Designing a nanobody against acyl carrier protein

The target is a bacterial acyl carrier protein, a small, acidic protein that carries growing acyl chains during biosynthesis.

Target sequence: MDRSEILAKIKEVAADKLDADPSDVTEEASFVDDLGADSLDVVELIMGLEDEFGIEISDEEAEKIRTVGDAVTFIAAQK

Starting nanobody (VHH) sequence: DVQLQASGGGSVQAGGSLRLSCVASQNIFSGNVAGWYRQVPGSQRERVALILDDQTRYAGSVEGRFTISRDNAKNSIYLQMNNLKPEDSAVYYCRARAGRSYWGQGTQVTVSS

Modelled complex:
């Protein structure tokens, strides 16, 4: 799965879990600071990514995922 | 090594109630996100309810009818399902995320019209 396909799926997951406008879900967007995620939203997002891509994301790895771009980079490195 | 055991499923008439239980082999639910998911054959699992400390979240289709709760002393979470509908029929799975996700085996809920 290439980077653009990964980004598209992550935008879908983030918009759904955060009730965010898809146009606001850019690679630079911070889940907390820009998209308004609270602590439960972040965990639900991480779980959504695990389910969508069939991977496990440790708490340590999840702490490094702050922006949409961070998520794309992490997923790309798993594949 | 954490084990989750889901139970409480069964067959009921529409409008009925069931209470699902999920017991963990260790103290896993305190301070961690846990919840219930459901799946019908041929579909992906869908989130039904989540709990983190005192914070709860529900799928829109079940809000007002289902209640998630946690009993840390019993290492358990529960799903009270009221006013059940045929569309609630599914295999229900519990999940807890503590460093990674742990899943229980499913428990079947069947609601007859």
């Amino acid at each position: 799965m290439d980077r653009s396909e990964i980004l598209a799926k992550i935008k879908e997951v983030a918009a759904d879990k955060l009730d965010a406008d898809p146009s606001d879900v850019t690679e630079e967007a911070s889940f907390v600071d820009d998209l308004g995620a609270d602590s439960l939203d972040v965990v639900e997002l991480i779980m959504g990514l695990e389910d969508e891509f069939g991977i496990e994301i440790s708490d340590e790895e999840a702490e490094k995922i702050r922006t949409v771009g961070d998520a794309v980079t992490f997923i790309a490195a798993q594949k | 090594d954490v084990q989750l055991q889901a139970s409480g499923g069964g067959s009921v008439q529409a409008g009925g109630s069931l209470r699902l239980s999920c017991v963990a082999s260790q103290n896993i639910f305190s301070g961690n996100v846990a919840g219930w998911y459901r799946q019908v054959p041929g579909s992906q699992r869908e989130r039904v309810a989540l709990i983190l400390d005192d914070q709860t979240r529900y799928a829109g289709s079940v809000e007002g009818r289902f209640t998630i709760s946690r009993d840390n002393a019993k290492n358990s979470i529960y799903l009270q399902m009221n006013n059940l509908k045929p569309e609630d029929s599914a295999v229900y799975y519990c999940r807890a995320r503590a460093g990674r996700s742990y899943w229980g085996q499913g428990t079947q809920v069947t609601v007859s019209s």

The site is mostly helical. The target's hydrophobic Leu40, Val43 and Met47 lie among its acidic Asp38, Asp41, Glu44, Glu50, Asp51, Glu56 and Asp59. Numbering runs sequentially along each chain, with no antibody scheme. All structures and changes in binding here come from computation, not experiment. Every mutation is in the binder, and each variant is built on and compared with the incumbent, the best design so far.

1. Problem: In CDR3, Arg100 rests against target Glu56 and Ser101 hydrogen-bonds to target Glu50. What consequence is R100E/S101R predicted to have for binding? Solution: Binding becomes weaker, and the starting design stays. The variant has no reliable pose. Glu100 may be repelled by target Glu56, but either mutation could be responsible.

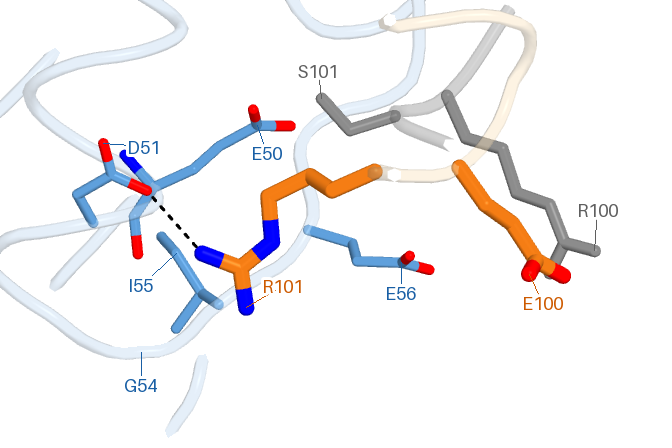
R100E/S101R near target Glu50, Asp51 and Glu56, with old side chains gray, new ones orange and target residues blue. Dashes in these pictures mark polar contacts in a single prediction; only those that persist from model to model count as bonds in the text.

2. Problem: Leu52 in CDR2 touches target Leu40. Arg97 in CDR3 lies against target Met47, forms salt bridges with Glu50 and Asp59, and hydrogen-bonds to the Ile57 backbone. If the incumbent acquires L52E/R97F, which way would predicted binding move? Solution: Sharply downward, so neither mutation is kept. No dependable pose emerges. Adding an acid and removing a base probably suits this acidic surface poorly, though their effects cannot be separated here.

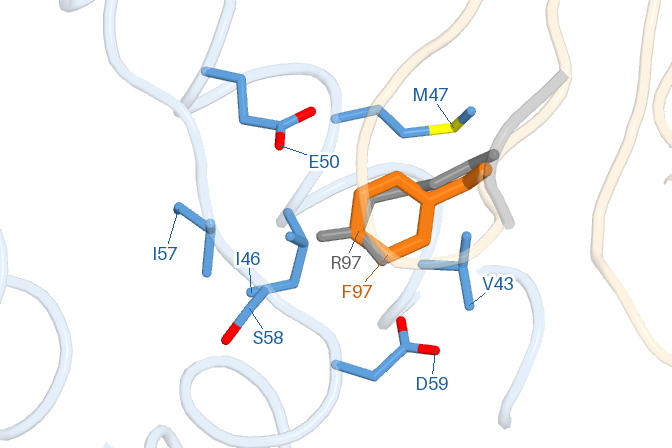
R97F beside target Met47, Glu50, Ile57 and Asp59.

3. Problem: R97F alone replaces that same arginine, with its salt bridges and backbone hydrogen bond. Would this variant be expected to bind more weakly than the incumbent, or more strongly? Solution: More weakly, and it is dropped. Phe97 settles against target Val43, Ile46 and Met47. Binder Tyr37 gains target Met47 and binder Gly99 gains a backbone hydrogen bond to target Asp59, while binder Val33, Leu50 and Gln55 lose contacts. The new interactions apparently cannot replace arginine's polar network.

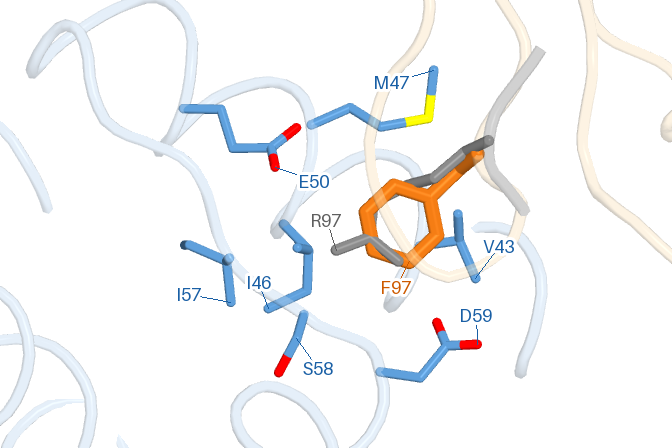
R97F with target Val43, Ile46, Met47, Glu50 and Asp59.

4. Problem: Gly99 in CDR3 only grazes target Ile57, Ser58 and Asp59. What does G99D do to predicted binding? Solution: Essentially nothing, and the incumbent stays. Asp99 is just as peripheral, which may explain why its charge is tolerated. Binder Leu50 loses target Met47 and binder Ser101 loses its hydrogen bond, at no evident cost.

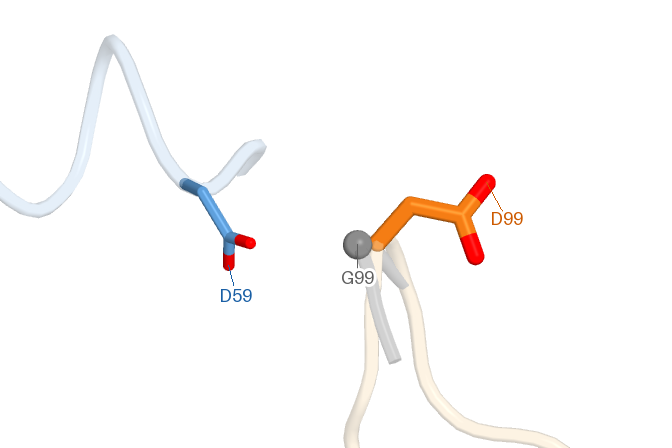
G99D near target Asp59.

5. Problem: Arg57 in CDR2 forms salt bridges with target Asp38, Asp41 and Glu44 and touches Leu40. Given R57K, in which direction would modelled binding move? Solution: Far upward, and this variant becomes the incumbent. Lys57 keeps target Leu40, Asp41 and Glu44, gives up Asp38 and hydrogen-bonds to the Lys17 backbone. Binder Gln55 and Ser101 lose their hydrogen bonds. Lysine's compact charged tip may fit this spot better, so the placement of salt bridges seems to matter more than their number.

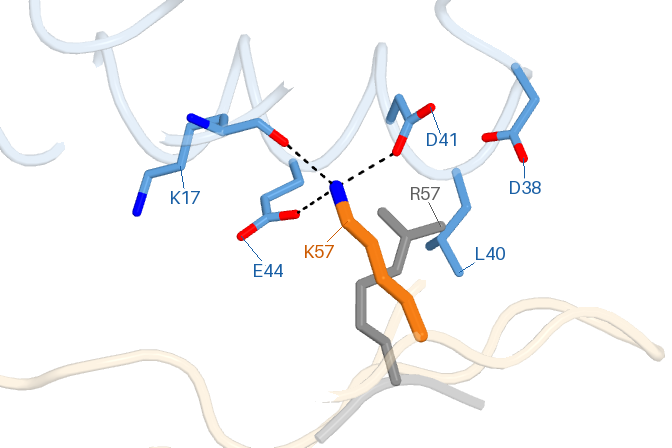
R57K among target Lys17, Asp38, Leu40, Asp41 and Glu44.

6. Problem: Binder Leu52 sits against target Leu40. Is the L52Q variant predicted to bind more weakly or more strongly? Solution: More weakly, so leucine stays. Gln52 hardly reaches target Leu40, and its polar amide is probably a poor partner for that hydrophobic side chain.

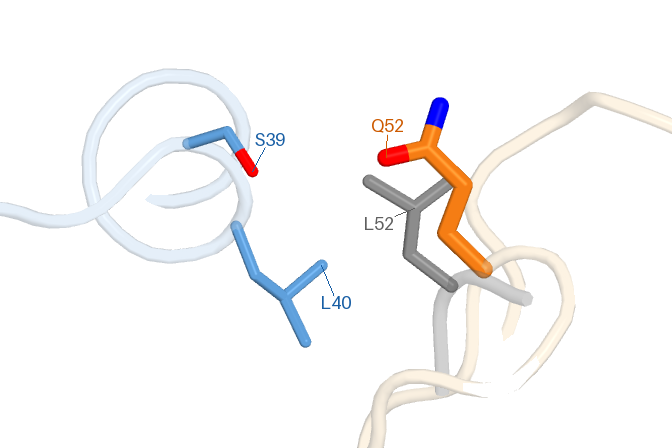
L52Q beside target Ser39 and Leu40.

7. Problem: Binder Lys57 engages target Leu40, Asp41, Glu44 and the Lys17 backbone. Arg95 in CDR3 touches target Met47 and pairs with Asp51. What is the expected consequence of K57Y/R95D? Solution: Binding becomes much weaker, and the pair is discarded. The variant cannot be placed with confidence. Both positions lose their positive charge and Asp95 would face an acid, a plausible explanation that singles out neither mutation.

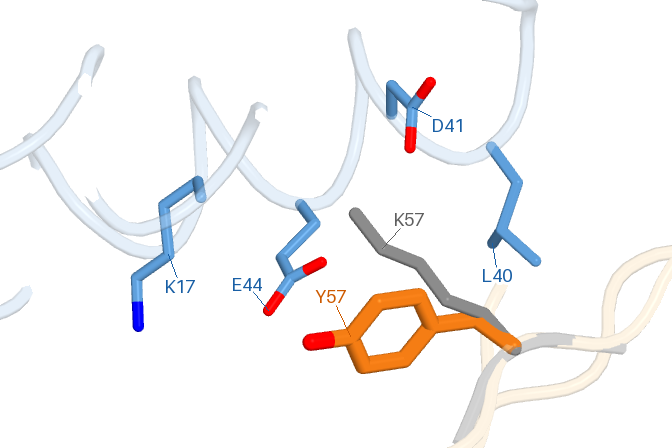
K57Y, laid onto the earlier design's pose, with target Lys17, Leu40, Asp41 and Glu44.

8. Problem: Val33 in CDR1 contacts target Leu40, Val43 and Met47. If the incumbent gains V33A, where does predicted binding go? Solution: Probably nowhere, and valine is retained. Ala33 reaches only target Val43, suggesting that the other two contacts contribute little from this position.

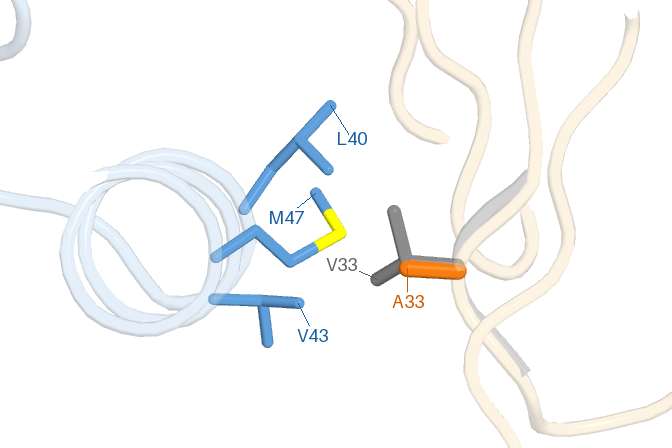
V33A facing target Leu40, Val43 and Met47.

9. Problem: Gln55 in CDR2 now only brushes target Asp38, Ser39 and Leu40, and binder Ser101 scarcely meets target Glu50. Would Q55W/S101G be expected to weaken binding or strengthen it? Solution: Weaken it greatly, so the incumbent stands. No trustworthy pose results. The faint original contacts do not explain this, although tryptophan's bulk or glycine's flexibility might.

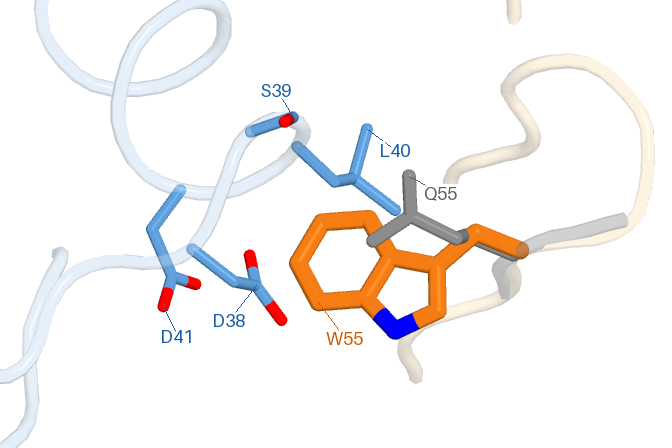
Q55W, laid onto the earlier design's pose, with target Asp38, Ser39, Leu40 and Asp41.

10. Problem: Leu50 in CDR2 nestles against target Leu40, Glu44 and Met47. What effect does L50M have on computed binding? Solution: Binding becomes much weaker, and leucine stays. Met50 keeps target Leu40 and Met47 but loses Glu44. Binder Lys57 trades target Glu44 and the Lys17 backbone for Asp38, while binder Tyr37 gains target Met47 and binder Gly99 bonds to the target's Asp59 backbone. Leucine's branched shape may hold the interface in the arrangement that suits Lys57.

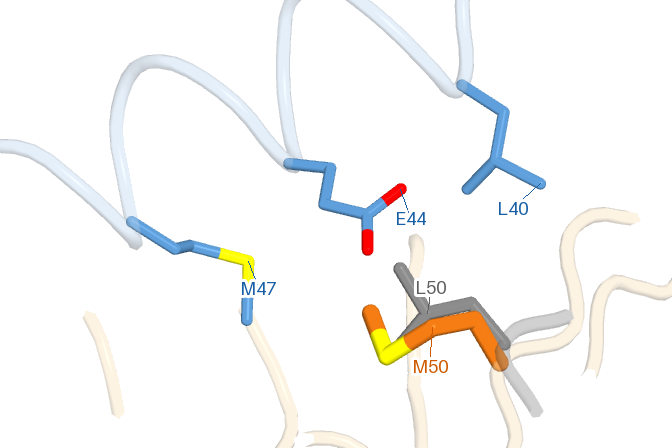
L50M with target Leu40, Glu44 and Met47.

11. Problem: Binder Arg97 still links target Glu50, Asp59 and the Ile57 backbone while touching Met47. Which way would R97D move predicted binding? Solution: Steeply downward, and it is not kept. The pose becomes uncertain. Aspartate cannot make arginine's bonds and would probably be repelled by both target acids.

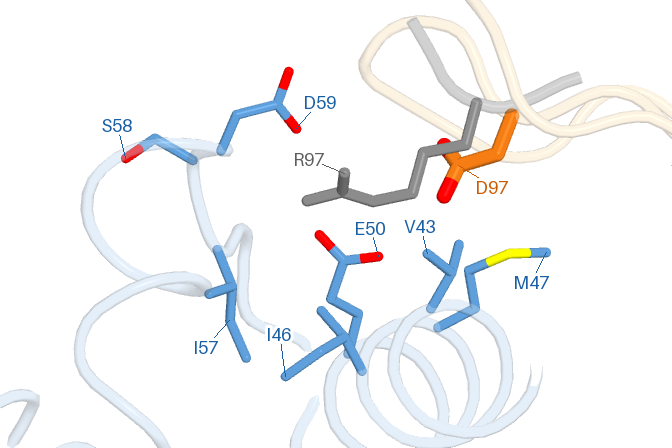
R97D near target Met47, Glu50, Ile57 and Asp59.

12. Problem: Thr56 in CDR2 makes only glancing contact with target Leu40. Is the T56L variant expected to bind more weakly or more strongly? Solution: More strongly, and it becomes the incumbent, carrying R57K/T56L. Leu56 is equally marginal to target Leu40, so the contacts do not explain the gain.

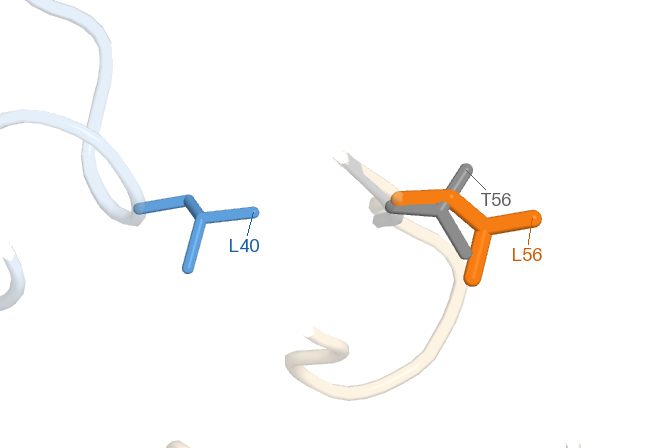
T56L near target Leu40.

13. Problem: Binder Arg97 combines contact with target Met47 and polar bonds to Glu50, Asp59 and the Ile57 backbone. What consequence is R97L predicted to have? Solution: Binding becomes much weaker, so arginine stays. No convincing pose is found. Leucine brings no repelling charge, which suggests that losing arginine's polar bonds is damaging in itself.

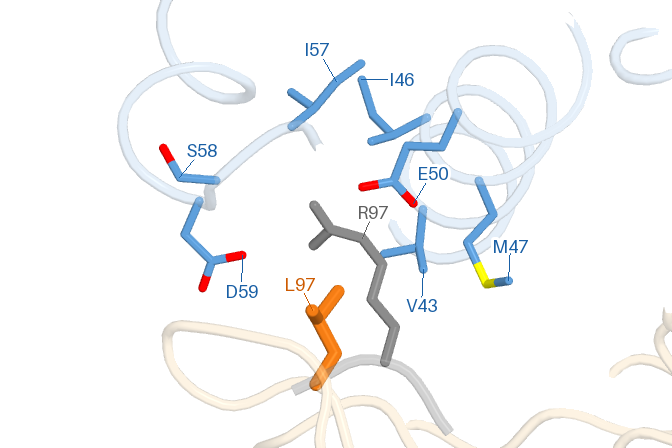
R97L beside target Val43, Met47, Glu50 and Asp59.

14. Problem: Binder Gly99 skims target Ile57 and Asp59, while binder Arg100 now both touches target Glu56 and forms a salt bridge with it. With G99P/R100T, where would modelled binding go? Solution: Downward, leaving the incumbent in place. Pro99 has no lasting target contact, and Thr100 touches Glu56 without the salt bridge. Binder Val33 loses target Leu40, and binder Leu50 loses target Met47. The missing charge or a stiffened loop could be the cause.

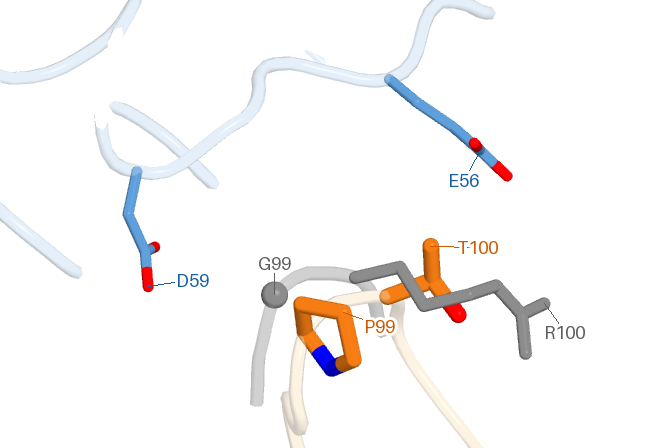
G99P/R100T with target Glu56 and Asp59.

15. Problem: In the incumbent, Gln55 hydrogen-bonds to target Ser39 and touches Leu40, while Gly99 lies just within reach of target Ile57 and Asp59. Would Q55R/G99S be predicted to bind more weakly or more strongly? Solution: More strongly, and both mutations join the incumbent. Arg55 keeps target Leu40 and forms salt bridges with Asp38 and Asp41, whereas Ser99 makes no persistent contact. Binder Tyr37 gains target Met47 as binder Leu50 loses it, and binder Arg97 gains target Val43. The new salt bridges are a plausible reason, but neither mutation is tested alone.

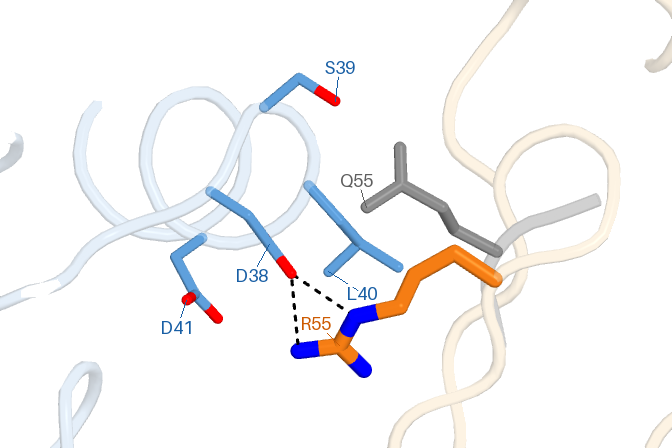
Q55R with target Asp38, Ser39, Leu40 and Asp41.

16. Problem: Binder Leu50 now lies against target Leu40 and Glu44. What does L50Q do to expected binding? Solution: Binding becomes much weaker, and the mutation is dropped. The variant has no well-defined pose. Since hydrophobic methionine also fares badly, this position probably needs leucine's shape as well as its nonpolar character.

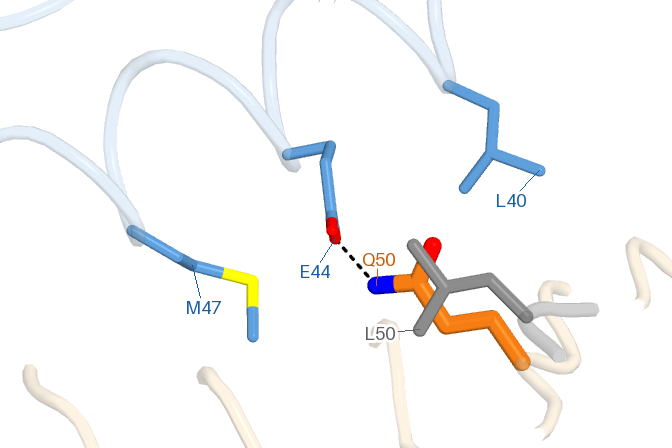
L50Q near target Leu40, Glu44 and Met47.

17. Problem: Binder Arg97 now touches target Val43 and Met47 and keeps its bonds to Glu50, Asp59 and the Ile57 backbone. If this incumbent acquires R97F, which way would predicted binding move? Solution: Far downward, so the incumbent is unchanged. This time Phe97 yields no reliable pose. The added contacts in CDR2 apparently cannot make up for losing this arginine's bonds.

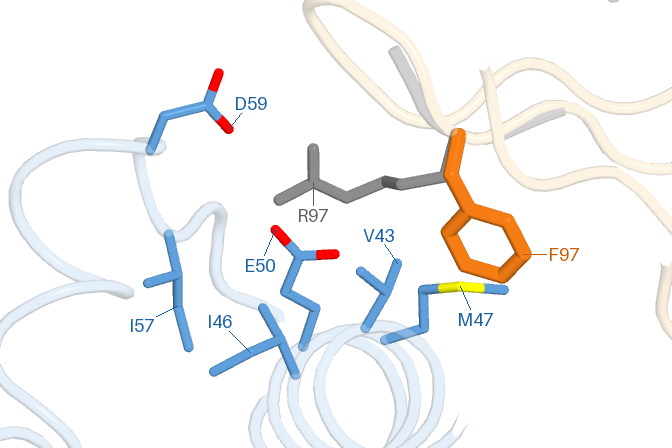
R97F, laid onto the earlier design's pose, with target Val43, Met47, Glu50 and Asp59.

The best design overall is variant 15, carrying Q55R/T56L/R57K/G99S. It has a confidently modelled interface and is predicted to bind far better than the starting nanobody.

Final sequence: DVQLQASGGGSVQAGGSLRLSCVASQNIFSGNVAGWYRQVPGSQRERVALILDDRLKYAGSVEGRFTISRDNAKNSIYLQMNNLKPEDSAVYYCRARASRSYWGQGTQVTVSS

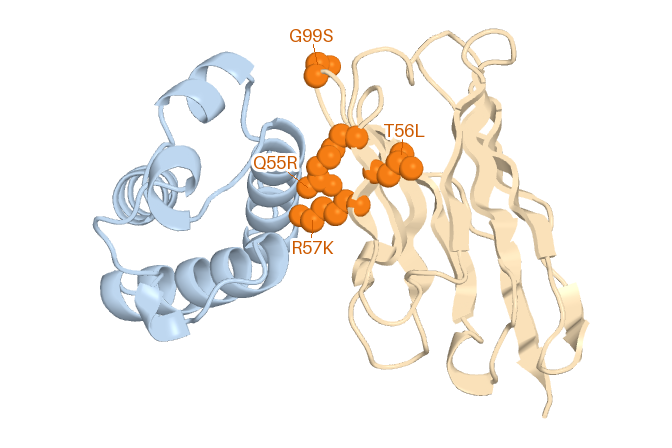
The final complex, with the target pale blue, the binder pale orange and side chains that differ from the start as orange spheres.

For this target, the predictions favor a close hydrophobic fit surrounded by well-placed positive charges. Binder Leu50 and Leu52 cover target Leu40, while binder Val33 and Tyr37 meet Val43 and Met47 between them. Position 50 favors leucine specifically, position 52 prefers it to glutamine, and position 33 tolerates alanine. Leucine is also favored at binder position 56, for reasons the contacts do not show.

Among the charges, the evidence is clearest for binder Arg97, which links target Glu50, Asp59 and the Ile57 backbone, and for binder Lys57, which outperforms arginine beside target Asp41 and Glu44. Binder Arg55 pairs with target Asp38 and Asp41, binder Arg95 pairs with target Asp51, and binder Arg100 touches target Glu56, though these positions change only in double mutants. Framework Arg47 pairs with target Glu44 but is never varied. The predictions argue against reshaping Leu50, putting polar side chains at positions 50 and 52, or replacing the basic contacts with acidic or uncharged residues. An added acid is tolerated only at the peripheral position 99.